# Mutating a minibinder against a bacterial pterin diphosphokinase

Target, bacterial 2-amino-4-hydroxy-6-hydroxymethyldihydropteridine diphosphokinase: MRYAISLGSNDKSGEYLKKAIDALKKSGEIEKVSPVYETEPFETPCTENFLNACIILKTGMRPAELLDFTQGIERSLGRTSKGDKACRTIDIDILLAMDTIFYSRNLRIPHPELHRRGFFLVPLSDIAGGWIDPLTGKRIKELVEDLGNTGGIWKTGISLE

Starting 70-residue minibinder: MRKRPLIVQIDGEPDEHVYIVFKKGNEVIFFDLNSGVYYTFDEVMEYFRKYGDEELLEFLKKVKKQMQKQ

Structure prediction before any mutation:
Amino acid sequence: MRYAISLGSNDKSGEYLKKAIDALKKSGEIEKVSPVYETEPFETPCTENFLNACIILKTGMRPAELLDFTQGIERSLGRTSKGDKACRTIDIDILLAMDTIFYSRNLRIPHPELHRRGFFLVPLSDIAGGWIDPLTGKRIKELVEDLGNTGGIWKTGISLE
Amino acid sequence: MRKRPLIVQIDGEPDEHVYIVFKKGNEVIFFDLNSGVYYTFDEVMEYFRKYGDEELLEFLKKVKKQMQKQ
Repeated sequence: MRYAISLGSNDKSGEYLKKAIDALKKSGEIEKVSPVYETEPFETPCTENFLNACIILKTGMRPAELLDFTQGIERSLGRTSKGDKACRTIDIDILLAMDTIFYSRNLRIPHPELHRRGFFLVPLSDIAGGWIDPLTGKRIKELVEDLGNTGGIWKTGISLE
Repeated sequence: MRKRPLIVQIDGEPDEHVYIVFKKGNEVIFFDLNSGVYYTFDEVMEYFRKYGDEELLEFLKKVKKQMQKQ
């Protein structure tokens, strides 16, 4: 099955994104990697900008298995705190599973925030712009157009390939 | 380009359900891969209504609406 996955981190070196990609390779084949974007924080207590990228992962894992795997990576790479207010994170979000809608207590695919988040849609459109969101019937590039305002998102020179 | 069938997986009460969803005439059909039975949308809604998950019912209505647009 092919999944569209979002990676996000406030580690501006890109090291956490690279480590997340390396860990995800253990679950399957990474078929595509987007450019890395720097994004302003959105609906978060963190004030630091984020790095965001998307990948296409081909894996034999079912949605619930993949969620457990990605949560394991987040725990392994996550830090509790360097102080009471340290904000360091790695976020791995399952955005789409090609031609599949999944519903459980702990997981929705498509991601319920996909259509509202420029940091999901902008990097995703680079590698999956022609993919269809089955809940809206729209291509990813159309969802980017519908969002309109992508202020606070810009491409970096960081490579994850 | 031929449209691929939509797969809908529901993992909850009482068991995991895996459907292939497609339009047949004016009906939206849910083919249950576990039982090999074809259900209408109304049959699927009646089944899940018993478990009281209103979010799931709204989710299934969205699936039907998208399939009918095809």

The site centred on an exposed target strand, Thr100 to Ser104, flanked by Asp99, Arg105 and Arg108, with the Pro134–Gly137 loop and Arg62 nearby. The starting binder paired its first strand with that target strand and laid its second helix across the target's Ile101, Tyr103 and Leu135. All structures and binding effects here were predicted by computer, and none is an experimental result.

Mutated residues always belong to the binder, and the partners named for them belong to the target.

## 1. Leu56→Tyr

Leu56, in the second helix, rested against Tyr103 and hydrogen-bonded to it through its own backbone. With tyrosine there, the design was a poorer predicted binder. Tyr56 still touched Tyr103, but that hydrogen bond disappeared, as did the one from binder Asp53. The larger ring probably crowded the pocket around the target's tyrosine.

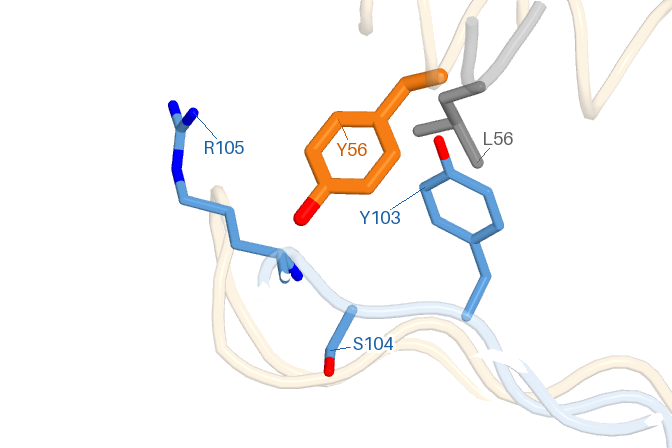
Leu56→Tyr beside target Tyr103, Ser104 and Arg105, with the old side chain in gray, the new one in orange and target residues in blue. Each close-up shows one of several predicted models, with close polar atoms joined by dashes; the text counts only contacts that most of the models share.

## 2. Pro5→Ile

Pro5, early in the first strand, only grazed Asp99. The modelled interface improved greatly, and this variant became the best design so far.

Ile5 lay against Thr100 and formed a backbone hydrogen bond with Ile101. The binder slid along the target strand: its Ile7 now paired with Ile101 and Tyr103, and its Arg4 traded a salt bridge with Asp99 for contact with Ile101 and Pro134. Proline has no backbone NH to donate, so replacing it probably freed this stretch to pair in a more favorable register.

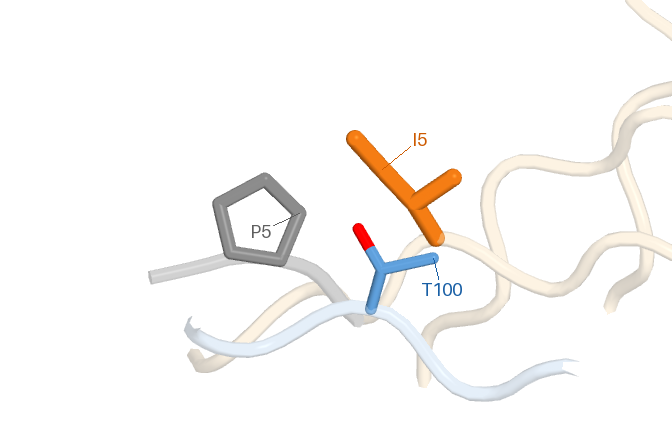
Pro5→Ile near target Thr100, with the old binder laid onto the new pose.

## 3. Gln9→Ala and Phe59→Leu

Gln9, in the first strand, touched Phe102 and paired with the backbone of Tyr103. Phe59, in the second helix, reached Ile101, Phe102, Tyr103, Arg108 and Leu135. Mutating both gave a poorer predicted binder.

Leu59 retained only Ile101 and Leu135. Ala9 paired with Ile101 as well as Tyr103, while binder Ile5 lost its hold on the target strand. This looked like a return to the starting register, though the variant could not show which mutation was responsible.

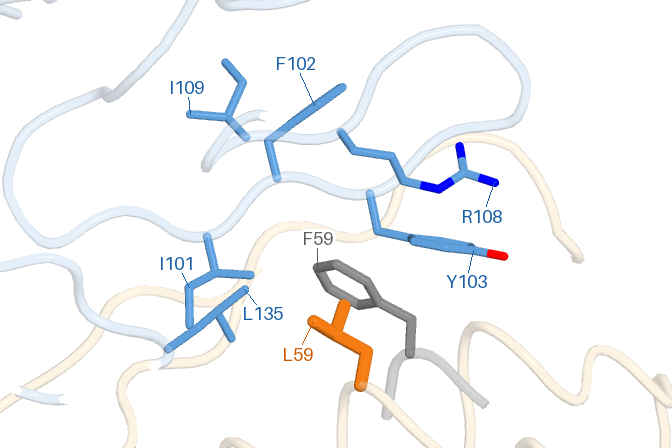
Phe59→Leu among target Ile101, Phe102, Tyr103, Arg108 and Leu135.

## 4. Gln9→Ala

Here Gln9, the neighbor of Phe102 and backbone partner of Tyr103, was changed alone. The modelled interface deteriorated sharply.

Ala9 again paired with both Ile101 and Tyr103, and binder Ile10 and Asp11 resumed their starting contacts while Arg4 and Ile5 lost packing. The glutamine side chain may help hold the newer register. The contacts did not explain why the penalty exceeded that of the double mutation.

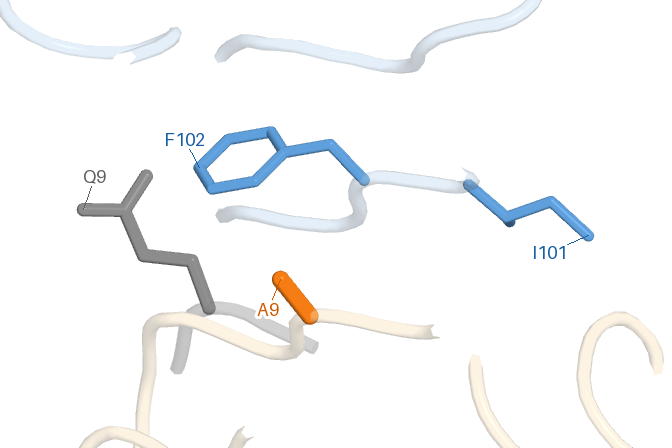
Gln9→Ala near target Ile101 and Phe102, with the old binder laid onto the new pose.

## 5. Val8→Ile

Val8, in the first strand, made only glancing contact with Tyr103. Isoleucine left predicted binding essentially unchanged and was not kept. Ile8 was just as marginal, so the extra carbon apparently found little to cover. A new contact between binder Glu16 and Arg62 brought no clear benefit.

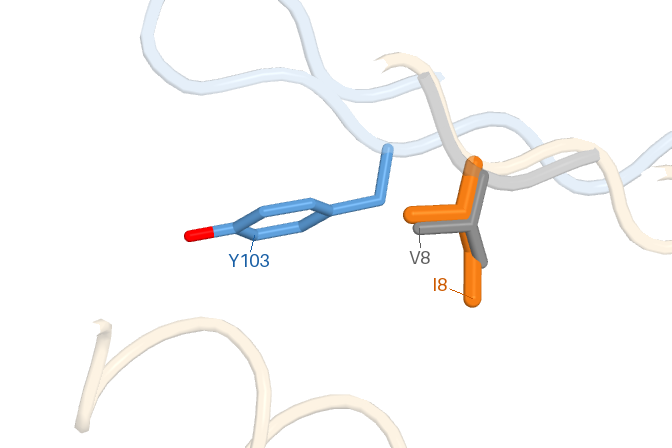
Val8→Ile next to target Tyr103.

## 6. Met67→Gln

Met67, near the end of the second helix, had no persistent partner on the target. The glutamine variant was a poorer predicted binder. Gln67 did not engage the target either, yet binder Arg4 lost Ile101 and Pro134, and Phe59 lost Arg108. Direct contacts could not account for this; methionine may help support the binder's own fold.

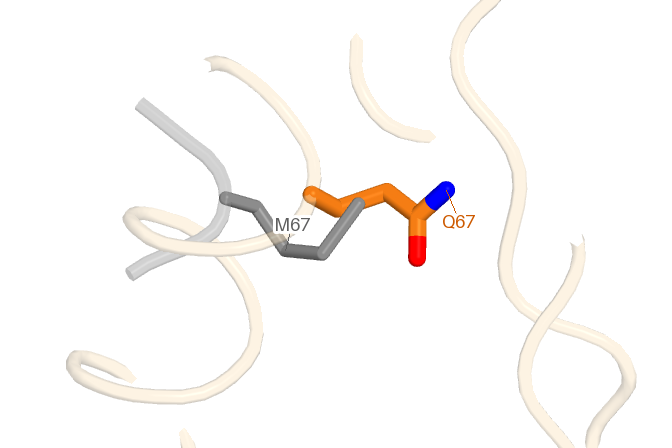
Met67→Gln, with no target residue close enough to be drawn.

## 7. Ile5→Val

Ile5 leaned on Thr100 and was backbone-paired with Ile101. With valine, the modelled interface held steady, and Ile5 stayed. Val5 preserved both interactions, suggesting that isoleucine's additional carbon contributed little.

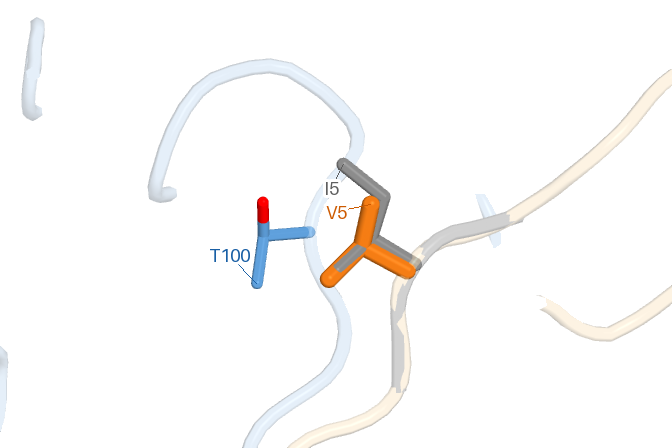
Ile5→Val beside target Thr100.

## 8. Val8→Ile and Gln9→Ala

Val8 brushed Tyr103, while Gln9 paired with its backbone and touched Phe102. The combination was a much poorer predicted binder.

The binder moved, bringing Ile8 against Ile101 and letting Ala9 pair with Ile101 and Tyr103, while Ile5 came off the target strand. Since Val8→Ile alone was neutral and Gln9→Ala alone was very costly, the alanine was the likely cause.

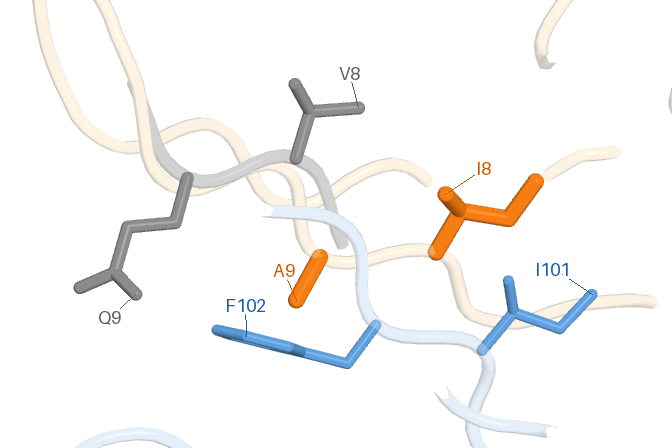
Val8→Ile and Gln9→Ala near target Ile101 and Phe102, with the old binder laid onto the new pose.

## 9. Ile7→Met and Val8→Glu

Ile7 sat mid-strand, covering Thr100 and Phe102 and pairing with the backbones of Ile101 and Tyr103. Val8 merely skimmed Tyr103. The modelled interface deteriorated badly.

The binder settled differently, leaving Met7 with only faint contact to Tyr103. Glu8 took over the Phe102 contact and Tyr103 pairing and formed a salt bridge with Arg62, evidently too little compensation. Both mutations removed β-branched residues, which favor strands, so either could have upset the pairing.

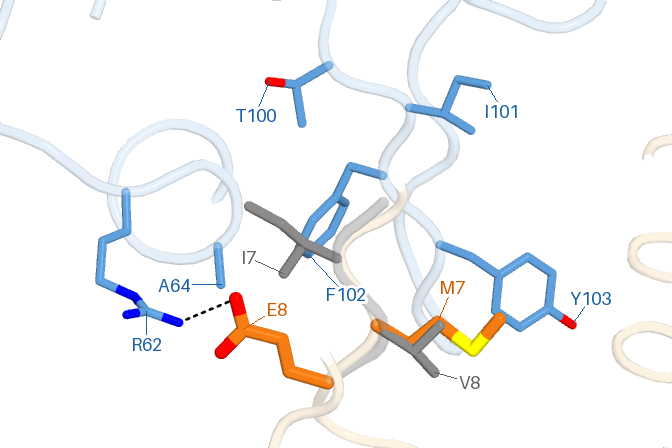
Ile7→Met and Val8→Glu near target Arg62 and Thr100 to Tyr103.

## 10. Glu16→Tyr

Glu16, in a loop, lay at the fringe of Arg62, Pro63 and Phe102. Tyrosine made the design a poorer predicted binder. Tyr16 did settle against Arg62 and Phe102, but binder Phe59 lost Leu135. Extra packing at the rim may have come at the helix's expense, although the contacts gave no firm explanation.

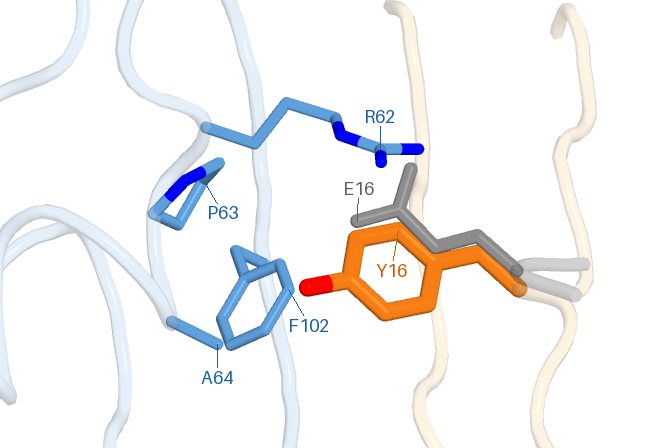
Glu16→Tyr near target Arg62, Pro63, Ala64 and Phe102.

## 11. Phe59→Lys

Phe59 spanned the patch formed by Ile101, Phe102, Tyr103, Arg108 and Leu135. With lysine, the modelled interface deteriorated. Lys59 reached only Tyr103 and Leu135. A positive charge probably suited this largely hydrophobic surface poorly, especially with the target's Arg108 alongside.

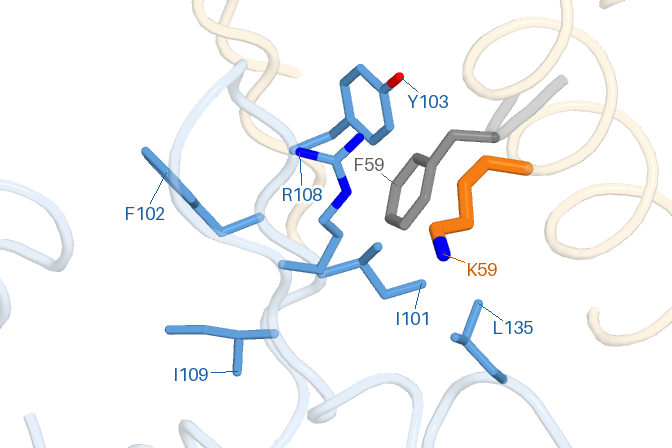
Phe59→Lys among target Ile101, Phe102, Tyr103, Arg108 and Leu135.

## 12. Leu56→Ala and Phe59→Met

Both helix residues touched Tyr103, with Leu56 also hydrogen-bonding to it and Phe59 extending across the surrounding patch. This variant was a far poorer predicted binder.

Ala56 kept the contact and backbone hydrogen bond, while Met59 touched only Ile101 and Tyr103. Binder Gln9 lost Phe102, and Val63 lost Ile101. Trimming both side chains plausibly left the hydrophobic centre underfilled, but their separate costs remained unknown.

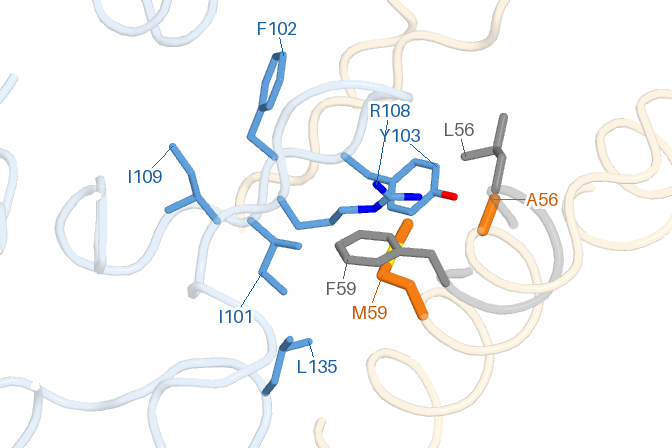
Leu56→Ala and Phe59→Met near target Ile101, Phe102, Tyr103, Arg108 and Leu135.

## 13. Asp53→Arg and Leu56→Phe

Asp53, in the loop before the second helix, and Leu56 each touched Tyr103 and hydrogen-bonded to it. The modelled interface deteriorated markedly.

Arg53 left Tyr103 and only grazed Arg105, a like charge. Phe56 stayed against Tyr103 but lost the hydrogen bond, as tyrosine had in variant 1. Charge repulsion and crowding could both have contributed.

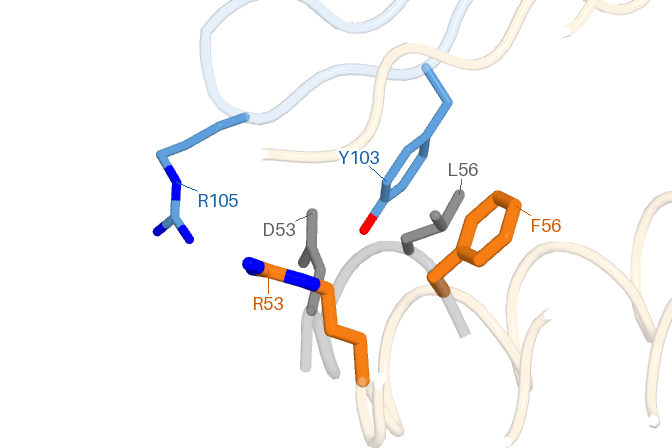
Asp53→Arg and Leu56→Phe beside target Tyr103 and Arg105.

## 14. Leu6→Val and Glu55→Asp

Leu6, in the first strand, lay against Ile101, and Glu55, in the second helix, formed a salt bridge with Arg108. Predicted binding was about the same, and neither mutation was retained. Val6 still met Ile101, and Asp55 kept the salt bridge while adding contact with Tyr103. Preserving each residue's chemical character seemed sufficient, despite small packing losses elsewhere.

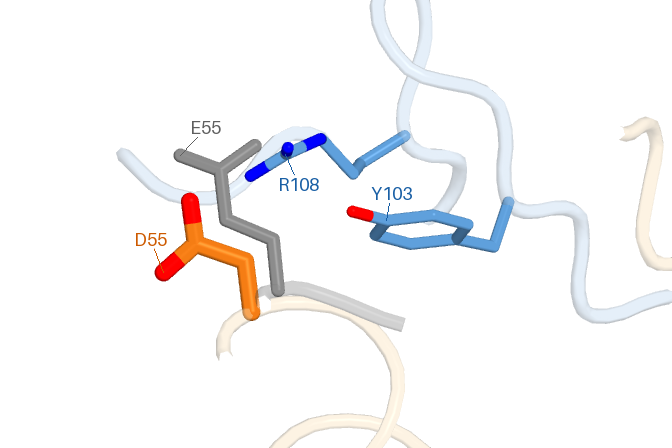
Glu55→Asp near target Tyr103 and Arg108.

## 15. Arg4→Val and Gln66→Glu

Arg4, at the start of the first strand, touched Ile101 and Pro134. Gln66, late in the second helix, touched Leu135 and Thr136. The result was a better predicted binder, and both mutations were carried forward in the new best design so far.

Val4 kept both of arginine's partners, and Glu66 kept Leu135. Binder Arg2 gained a hydrogen bond to the Pro134 backbone, Ile5 added pairing with Asp99, and Lys62 reached Leu135, which Phe59 let go. A compact, strand-favoring valine plausibly suited its nonpolar surroundings, but neither mutation was tested alone.

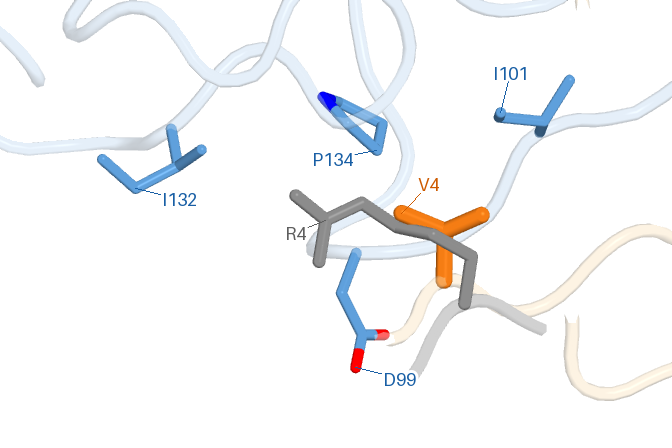
Arg4→Val near target Asp99, Ile101, Ile132 and Pro134.

## 16. Glu16→Pro

Glu16 remained in light contact with Arg62 and Phe102. With proline, the modelled interface was about as good as before, and the mutation was not adopted. Pro16 had no lasting target contact, and binder Ile5 lost its pairing with Asp99. Neither that bond nor the glutamate appeared essential.

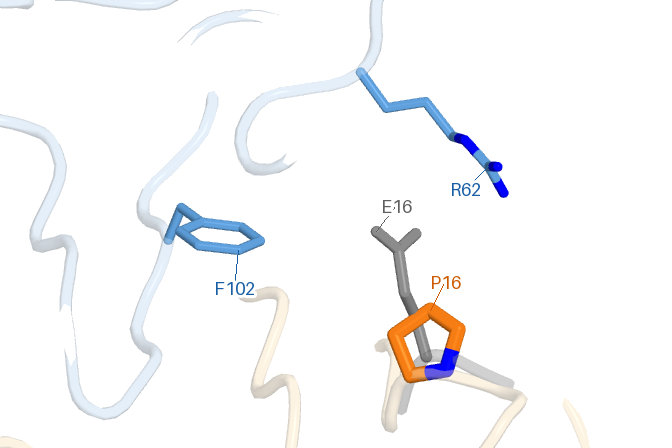
Glu16→Pro near target Arg62 and Phe102.

## 17. Gln9→Tyr and Glu66→Phe

Gln9 now touched Phe102 and Ser104 while pairing with Tyr103, and Glu66 rested on Leu135. Introducing the two aromatics gave a poorer predicted binder.

Tyr9 reproduced glutamine's contacts, whereas Phe66 moved to Ile132, Pro134 and Gly137. Binder Arg2 and Val4 both lost Pro134, and Asp53 lost a salt bridge with Arg105. Phe66 may have displaced the binder's N-terminus from the target loop, though a cost from Tyr9 could not be excluded.

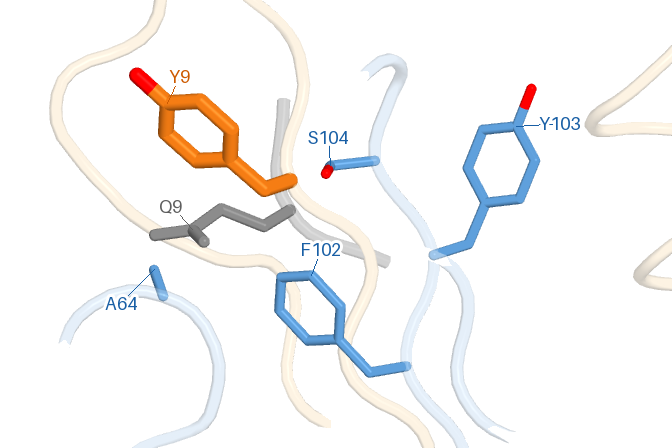
Gln9→Tyr near target Ala64, Phe102, Tyr103 and Ser104.

## 18. Glu55→Asp and Phe59→Ile

Glu55 formed its salt bridge with Arg108, and Phe59 covered Ile101, Tyr103 and Arg108. Predicted binding hardly changed, so the best design so far stood.

Ile59 touched only Tyr103, while Asp55 kept the salt bridge and nestled against Tyr103 and Arg108, perhaps making up some of the lost packing. An aromatic ring at position 59 was therefore dispensable, at least in this combination.

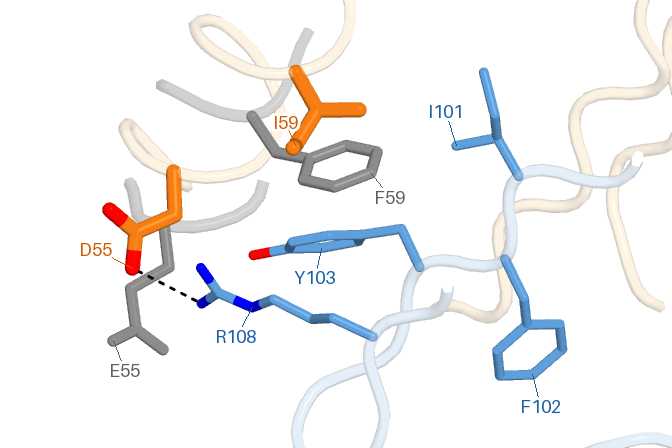
Glu55→Asp and Phe59→Ile near target Ile101, Phe102, Tyr103 and Arg108.

## 19. Ile5→Asn

Ile5 paired with the backbones of Asp99 and Ile101 and lay against Thr100. The asparagine variant was a comparable predicted binder and was not kept. Asn5 maintained all of this and added a hydrogen bond to Asp99. With isoleucine, valine and asparagine performing alike, the large gain in variant 2 most likely came from removing proline.

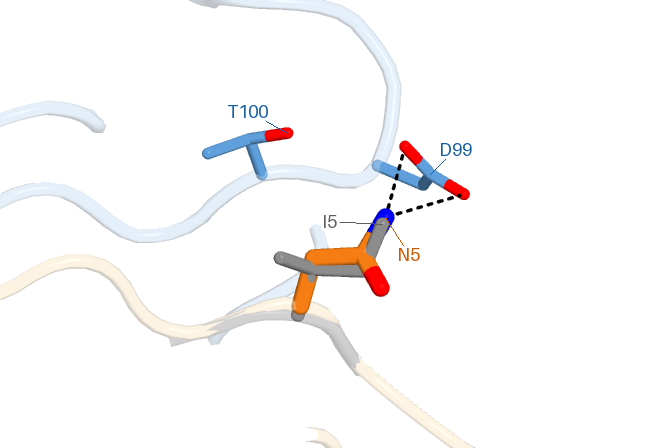
Ile5→Asn beside target Asp99 and Thr100.

## What this target wants from a binder

The best design overall was variant 15, carrying Arg4→Val, Pro5→Ile and Gln66→Glu. It was a far better predicted binder than the start, with a confidently modelled interface.

Final sequence: MRKVILIVQIDGEPDEHVYIVFKKGNEVIFFDLNSGVYYTFDEVMEYFRKYGDEELLEFLKKVKKEMQKQ

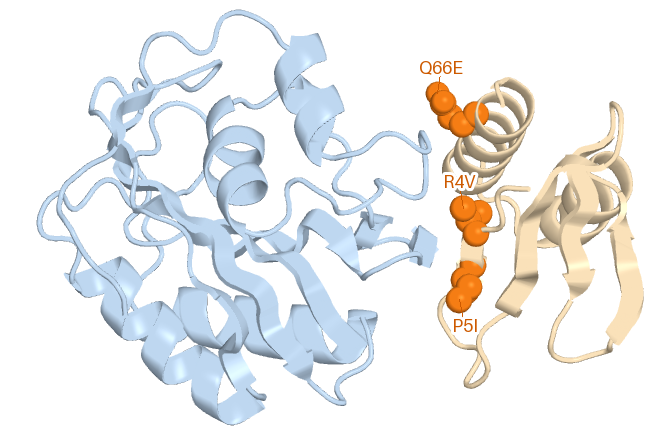
The final complex, with the target in pale blue, the binder in pale orange and side chains that differ from the start as orange spheres.

Above all, the predictions favored a binder strand paired in the right register with the target's Asp99 to Tyr103, through binder positions 5, 7 and 9. Position 5 accepted nonpolar or polar side chains and seemed mainly to need a backbone NH. The best design used isoleucine at 7 and glutamine at 9 to cover target Phe102, with small or medium aliphatic residues at 4 and 6 against Ile101.

Around the target's Tyr103, the predictions favored leucine at binder position 56 and a substantial hydrophobic residue at 59, either phenylalanine or, alongside Asp55, isoleucine. Acidic residues at 53 and 55 complemented target Arg105 and Arg108. Binder Arg2, Val4, Lys62 and Glu66 covered the Pro134–Gly137 loop.

The models argued against proline at binder position 5, alanine at 9, aromatics at 56, lysine at 59, tyrosine at 16 and glutamine at 67. Arginine at 53, phenylalanine at 66 and the Met7/Glu8 pair were also suspect, though seen only in double mutants. New contacts at the rim did not improve predicted binding when strand pairing or central packing suffered.